# A nanobody against a Tessaracoccus YlxR family protein

The target is a YlxR family protein from Tessaracoccus: MPQRRCIGCCQSDEQSSLVRLVRRDGVVIEATAPRLDGRGAYLHPECARIVLERKAIPRAFRGAEPSAELGHLLQAMSE

The starting nanobody, numbered sequentially along its chain, is: QVQLVETGGGLVQAGGSLRLSCVASGGSFSINVVGWFRQAPGKERDFVAGINRSGSSTYYQDSVKGRFTISRDNAKNTVYLQMNSLKPEDTAVYYCKALLRSIYDRGSFQLVWGRGTLVTVSS

A model of the two together, with the target as the first chain:
Amino acid sequence: MPQRRCIGCCQSDEQSSLVRLVRRDGVVIEATAPRLDGRGAYLHPECARIVLERKAIPRAFRGAEPSAELGHLLQAMSE
Amino acid sequence: QVQLVETGGGLVQAGGSLRLSCVASGGSFSINVVGWFRQAPGKERDFVAGINRSGSSTYYQDSVKGRFTISRDNAKNTVYLQMNSLKPEDTAVYYCKALLRSIYDRGSFQLVWGRGTLVTVSS
């Protein structure tokens, strides 16, 4: 299984344990399954709070912000 | 195959109420975080409400605040959307999207959309 680094905790994990994000139409969307084409960034669901607090998504995607859908998913996962 | 199933849609007069349910079928997964979304004809799918695993945090689109309530019953692996004071502009297909956590492998999850349930609000 491919290993990927979580943008929240910076630890590597199997891709099956990570949420995949891609840039589409100027915003960042969730694209874990099916995979969409493009450079991916990854996070553990458990790392959602840190990803939001540290603005890891704009940093990983050259300033692109999460879509509304992704933003709400991350907030819910952050507990 | 795990599926999310929405139920409770239908036709209702303006000012009325409906309660939607979102249940995971398949037996191997529990419902974790859930969002409700809706898609009106000719429009993009839009966020409605969300809830975390414990139910301690809920989130609402401004247009539904005070009218819609998201809740959950973890013993039944079910999430609800109570929709009160319905307006014609609430007419849409309503979808749940959930993170489904494996009962047997805590590192495993799926992000799944339900198939949708139609809500029609007549004037």
């Amino acid at each position: 299984m491919p290993q990927r680094r979580c943008i929240g905790c910076c630890q590597s994990d199997e891709q099956s344990s990570l949420v995949r994000l891609v840039r589409r139409d100027g915003v960042v969307i969730e694209a874990t399954a099916p995979r969409l084409d493009g450079r991916g960034a990854y996070l553990h669901p458990e790392c959602a709070r840190i990803v939001l607090e540290r603005k890891a998504i704009p940093r990983a995607f050259r300033g692109a912000e999460p879509s509304a859908e992704l933003g709400h998913l991350l907030q819910a996962m952050s507990e | 195959q795990v599926q999310l199933v929405e139920t409770g849609g239908g036709l209702v007069q303006a000012g009325g109420s409906l309660r939607l349910s979102c249940v995971a079928s398949g037996g191997s997964f529990s419902i974790n975080v859930v969002g409700w979304f809706r898609q009106a004809p000719g429009k993009e799918r839009d966020f409605v409400a969300g809830i975390n695993r414990s139910g301690s945090s809920t989130y609402y689109q401004d247009s539904v605040k005070g009218r819609f309530t998201i809740s959950r019953d973890n013993a039944k692996n079910t999430v609800y959307l109570q929709m009160n004071s319905l307006k014609p502009e609430d007419t849409a297909v309503y979808y749940c999207k959930a993170l489904l956590r494996s009962i047997y492998d805590r590192g495993s999850f799926q992000l799944v959309w339900g198939r949708g349930t139609l809500v029609t609000v007549s004037s």

Every structure and outcome here is a computational prediction, and none comes from an assay.

## The CDR loops and the rim of the interface

We begin with R106G, in the binder's CDR3, which is predicted to be neutral. Neither arginine nor glycine holds a steady contact with the target, so the starting nanobody remains the parent sequence, the best design so far.

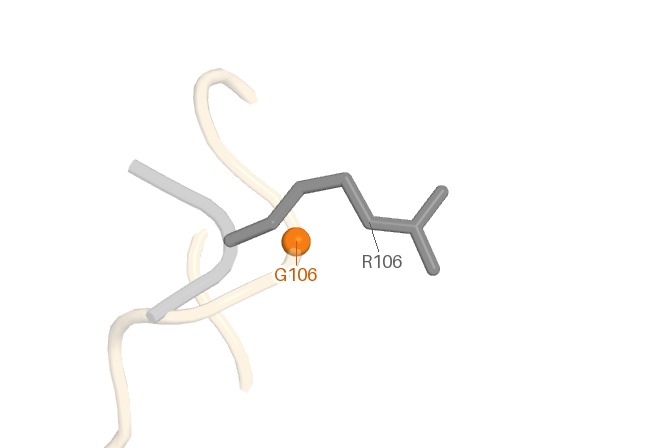
R106G, with the old side chain gray and the new one orange; target residues, blue in these close-ups, are too distant to be drawn. In every panel, a dashed line is a polar contact in that particular model; a bond that most other predictions lack is treated as absent in the text.

S54A, in CDR2, also ranks level with the parent sequence. The serine only grazes the target's E79, and alanine loses that touch. The binder's N52, S57 and Y59 gain hydrogen bonds to E79, without any net benefit.

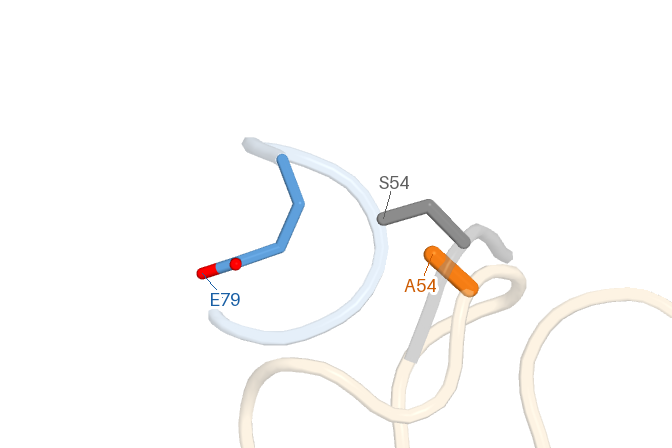
S54A beside the target's E79.

Y59R+G107L+F109A scores far below the parent sequence, and the model finds no convincing placement for it. Y59 had hydrogen-bonded to the backbone of the target's Q75, G107 had brushed S17, and F109 had packed against S17, L18, V19 and P45. Losing that broad aromatic contact is a plausible cause, but the three mutations cannot be separated.

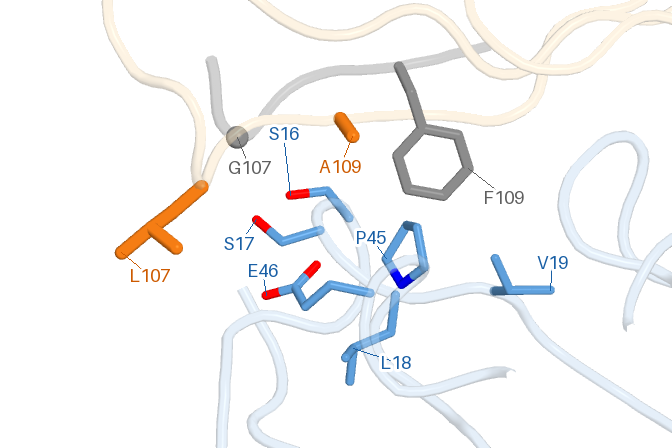
F109A and G107L by the target's S16 to V19, P45 and E46.

With Y104S, the ranking is essentially unchanged. This CDR3 position has no lasting contact before or after, which suggests that the interface does not need its ring.

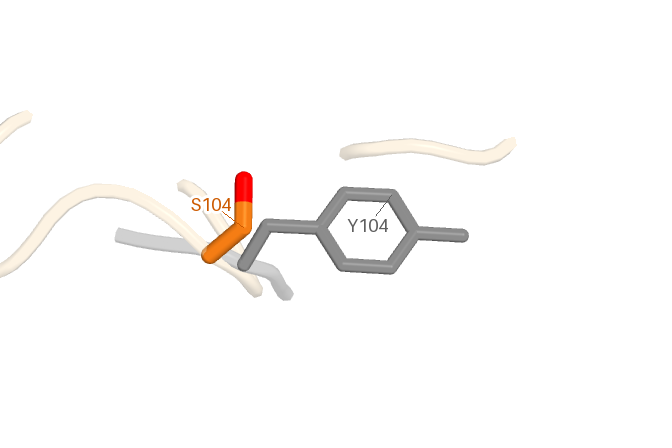
Y104S, with no target residue near enough to draw.

V33R+R106G+G107V is far less likely to bind, by the model, and has no reliable pose. In CDR1, V33 had rested on the target's A76 and M77, a nonpolar spot poorly suited to a long, charged arginine. R106G alone was neutral, so suspicion falls on V33R, though G107V may contribute.

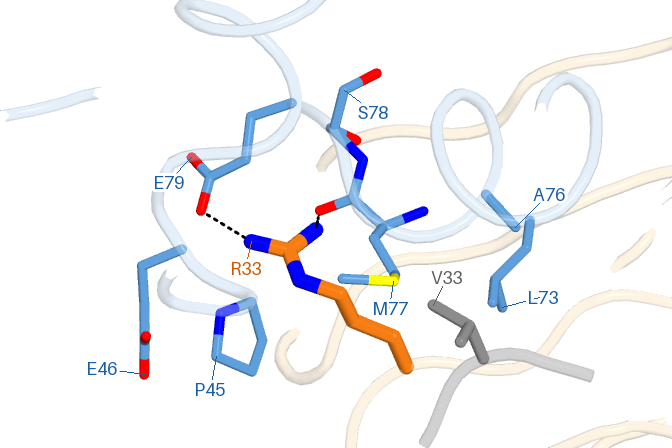
V33R among target residues including L73, A76 and M77.

G107Q is predicted to be neutral. Like glycine, glutamine just skims the target's S17, and a new hydrogen bond from the binder's N52 to E79 brings no advantage. We still hold the starting sequence.

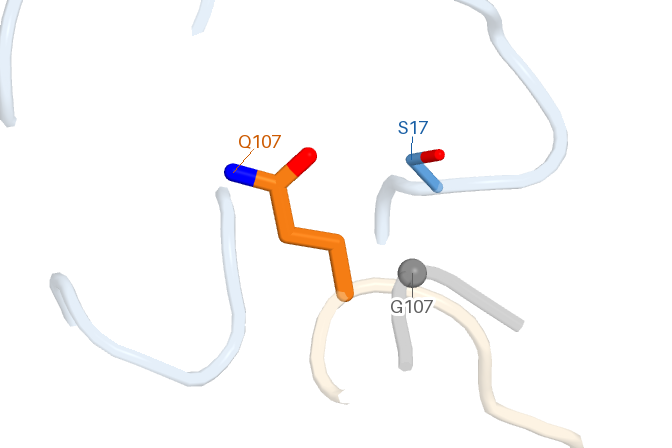
G107Q next to the target's S17.

## The nonpolar patch and its surroundings

F29L+Y59R+L111F ranks higher and becomes the parent sequence. Position 29, in CDR1, makes no steady contact either way. R59 gives up the tyrosine's backbone hydrogen bond but still packs on the target's Q75, and forms a salt bridge with E79. In CDR3, F111 keeps the leucine's contacts with V19, E30 and L73 and also reaches M77. Fuller nonpolar packing and charge pairing could both help, and this design cannot divide the credit.

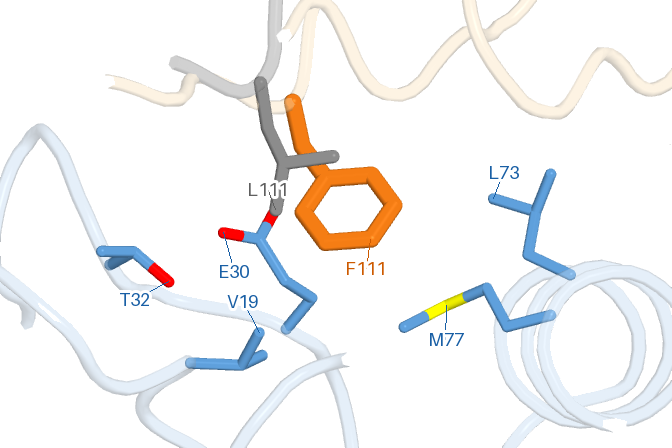
L111F with the target's V19, E30, T32, L73 and M77.

Next, S108L scores above the parent sequence and is carried forward. Neither residue steadily touches the target in this comparison, so the contacts do not explain the gain.

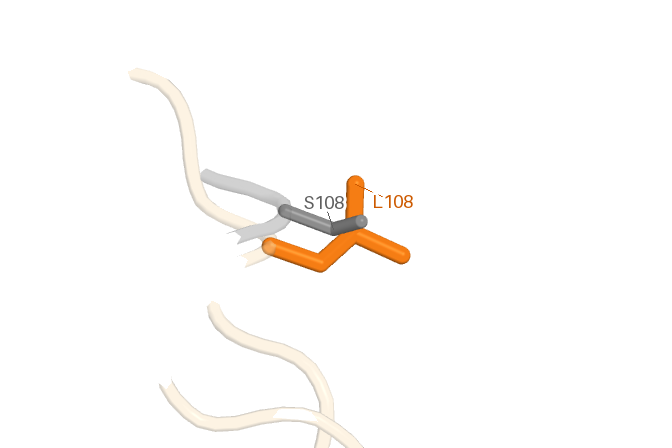
S108L, with no target residue close enough to show.

I51H+S57D+R59Y, all in CDR2, is predicted to be strongly deleterious. The pose shifts, and the restored tyrosine lies on the target's A68 and H72 instead of Q75. H51 loses a faint touch on A76, while D57 loses the serine's hydrogen bond to E79. Repulsion between aspartate and that glutamate may be one cause.

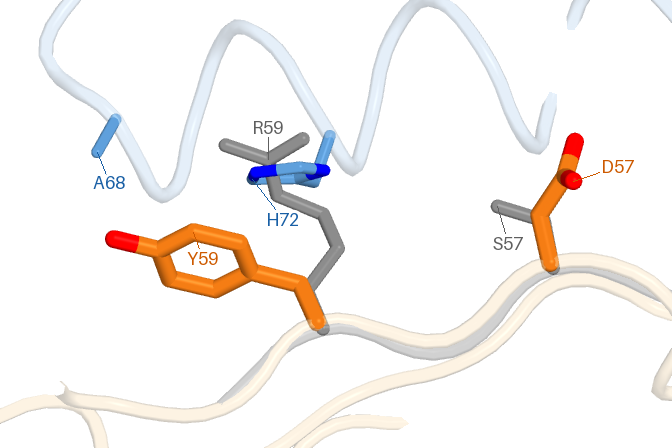
R59Y and S57D with the target's A68 and H72, the old binder laid onto the new pose.

G107F ranks alongside the parent sequence. Phenylalanine packs on the target's S17, which glycine only brushed, but a ring against a small polar residue apparently offers little.

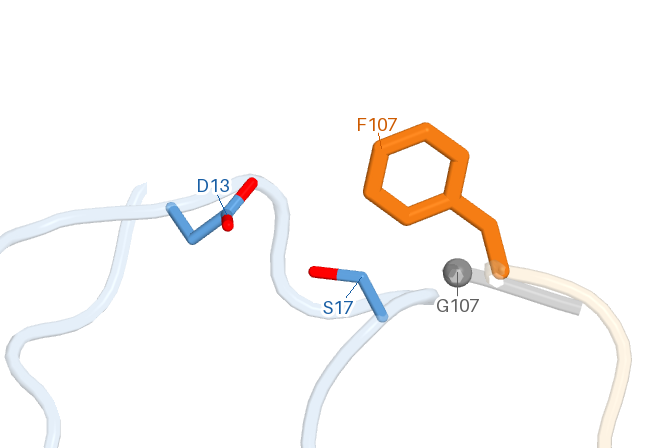
G107F near the target's D13 and S17.

V33S makes the nanobody less likely to bind, by the model. Serine still touches the target's A76 and M77, so the difference probably lies in the quality of the contact: a small hydroxyl side chain covers nonpolar surface less well than valine does.

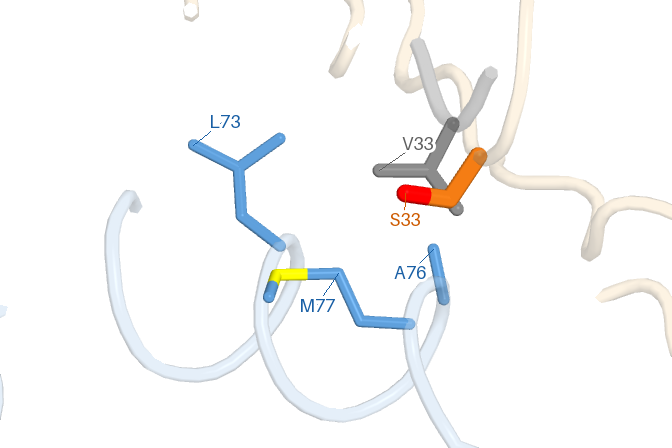
V33S facing the target's L73, A76 and M77.

## Facing the target's L73 and M77

V34W+I51W+F111H ranks far lower, with no dependable pose. The binder's V34 and I51 had only grazed the target's L73 and A76, respectively, and tryptophans there may crowd the nanobody's own fold. Histidine also brings polarity to the patch that F111 covered. Any of these could be responsible.

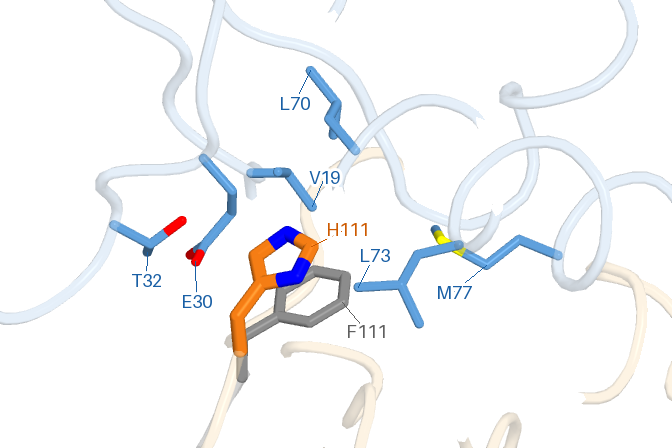
F111H, laid onto the earlier pose, with target residues including V19, L73 and M77.

F111A alone scores far below the parent sequence, and again the model cannot place the binder with confidence. A methyl group cannot span the target's V19, E30, L73 and M77 as the ring does, so we infer that this position anchors the interface.

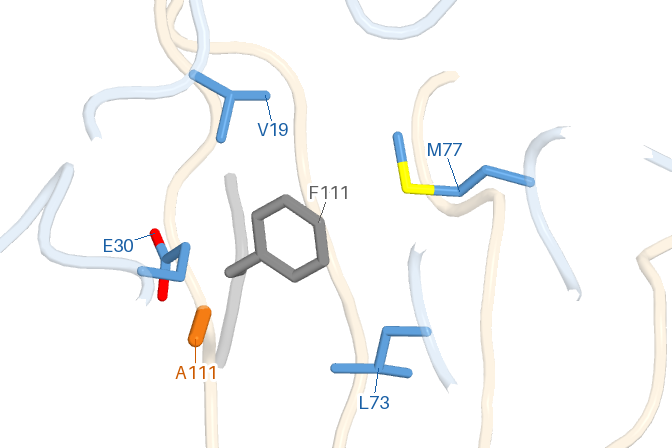
F111A, laid onto the earlier pose, with the target's V19, E30, L73 and M77.

N52S+R106E+F111L is predicted to be deleterious. S52 packs on the target's E79, but L111 no longer reaches M77. In the current parent sequence, R106 forms a salt bridge with the target's E46, which glutamate cannot keep. The result fits a preference for phenylalanine at 111, without isolating it.

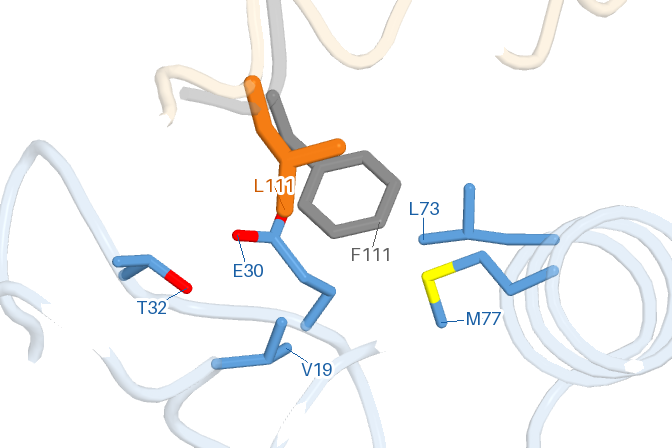
F111L with the target's V19, E30, T32, L73 and M77.

For V33F+R59H+R106N, the model finds binding far less likely and offers no trustworthy pose. The mutations replace residues that contacted the target's A76 and M77, Q75, and E46, respectively. Phenylalanine may be too bulky for valine's place, but two arginines disappear along with it.

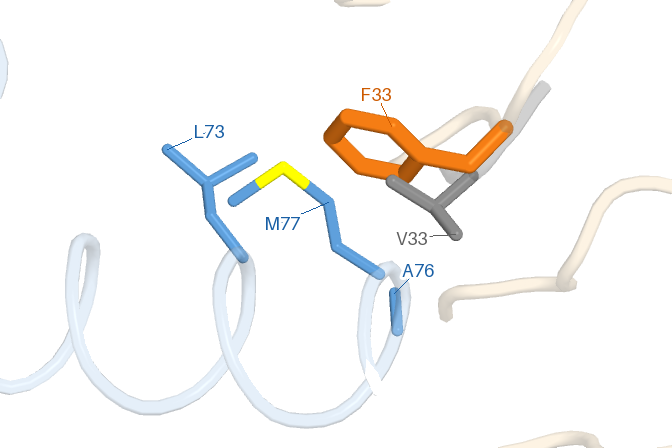
V33F by the target's L73, A76 and M77.

F111W ranks far lower than the parent sequence. Tryptophan touches the same target residues as phenylalanine, while the binder's L99 loses M77 and F37 gains L73. The larger ring may disturb the packing around it, though these small shifts hardly explain so large a drop.

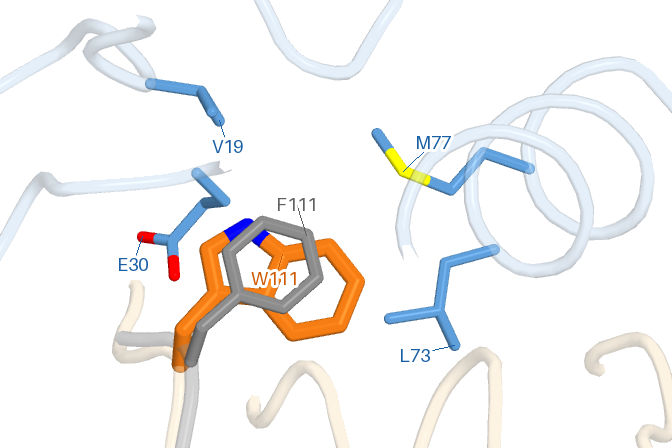
F111W against the target's V19, E30, L73 and M77.

## CDR3 and the target's P45 and E46

R101L scores below the parent sequence. Arginine packs on the target's P45 and forms a salt bridge with E46, whereas leucine holds no steady contact. A long side chain with a polar tip seems better suited to this edge.

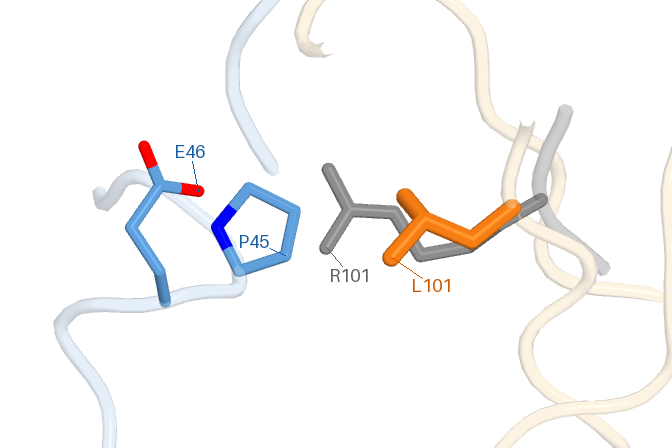
R101L near the target's P45 and E46.

R106G, made on the current parent sequence, is predicted to be beneficial and is kept. Glycine gives up the salt bridge to the target's E46, and the binder's R101 also lets go of P45 and E46, while F111 loses V19. In exchange, framework residue F37 packs on L73, and R59 hydrogen-bonds to Q75 and packs on A76. Glycine's flexibility may let the binder settle differently. This same mutation was neutral at the start, so its value appears to depend on the sequence around it.

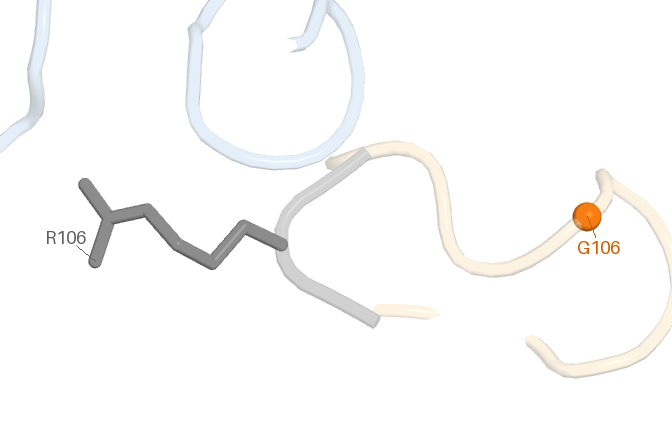
R106G, with the old binder laid onto the new pose and no target residue close enough to draw.

## What the target wants

The best design carries F29L+Y59R+R106G+S108L+L111F. It ranks far higher than the start, and its predicted interface is confident.

Its sequence is: QVQLVETGGGLVQAGGSLRLSCVASGGSLSINVVGWFRQAPGKERDFVAGINRSGSSTRYQDSVKGRFTISRDNAKNTVYLQMNSLKPEDTAVYYCKALLRSIYDGGLFQFVWGRGTLVTVSS

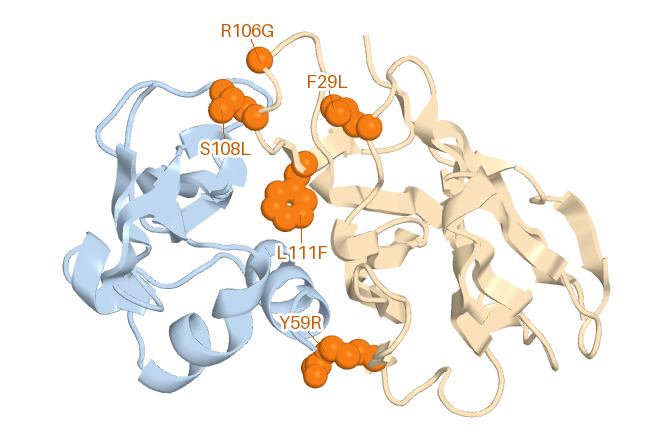
The final complex, with the target pale blue, the binder pale orange and the side chains that differ from the start as orange spheres.

The predictions favor well-fitted nonpolar side chains over the target's V19, L73, A76 and M77. At binder position 111, phenylalanine appears in the best designs and leucine is workable, while alanine and tryptophan fare far worse. Position 33 favors valine over serine, and designs with arginine or phenylalanine there rank poorly, though both carry other mutations. L99 and F109 extend the packing to the target's P45, and framework residues F37, F47 and W113 cover the helix bearing E69 and H72.

Around that core, the model favors polar partners. The binder's K97 pairs with the target's E30 and E69, R59 hydrogen-bonds to Q75, and N52 and S57 meet E79, where an acidic neighbor looks risky. Arginine is preferred to leucine at 101, and ends up bonded to the backbone of the target's S16. Leucine is favored at 108, where it finally packs on Q15 and S16, and glycine at 106 in this background.

The mutations made singly at 54, 104 and 107 are predicted to change little. What the predictions argue against most clearly is shrinking or enlarging the ring at 111, or putting a polar side chain in place of the valine at 33.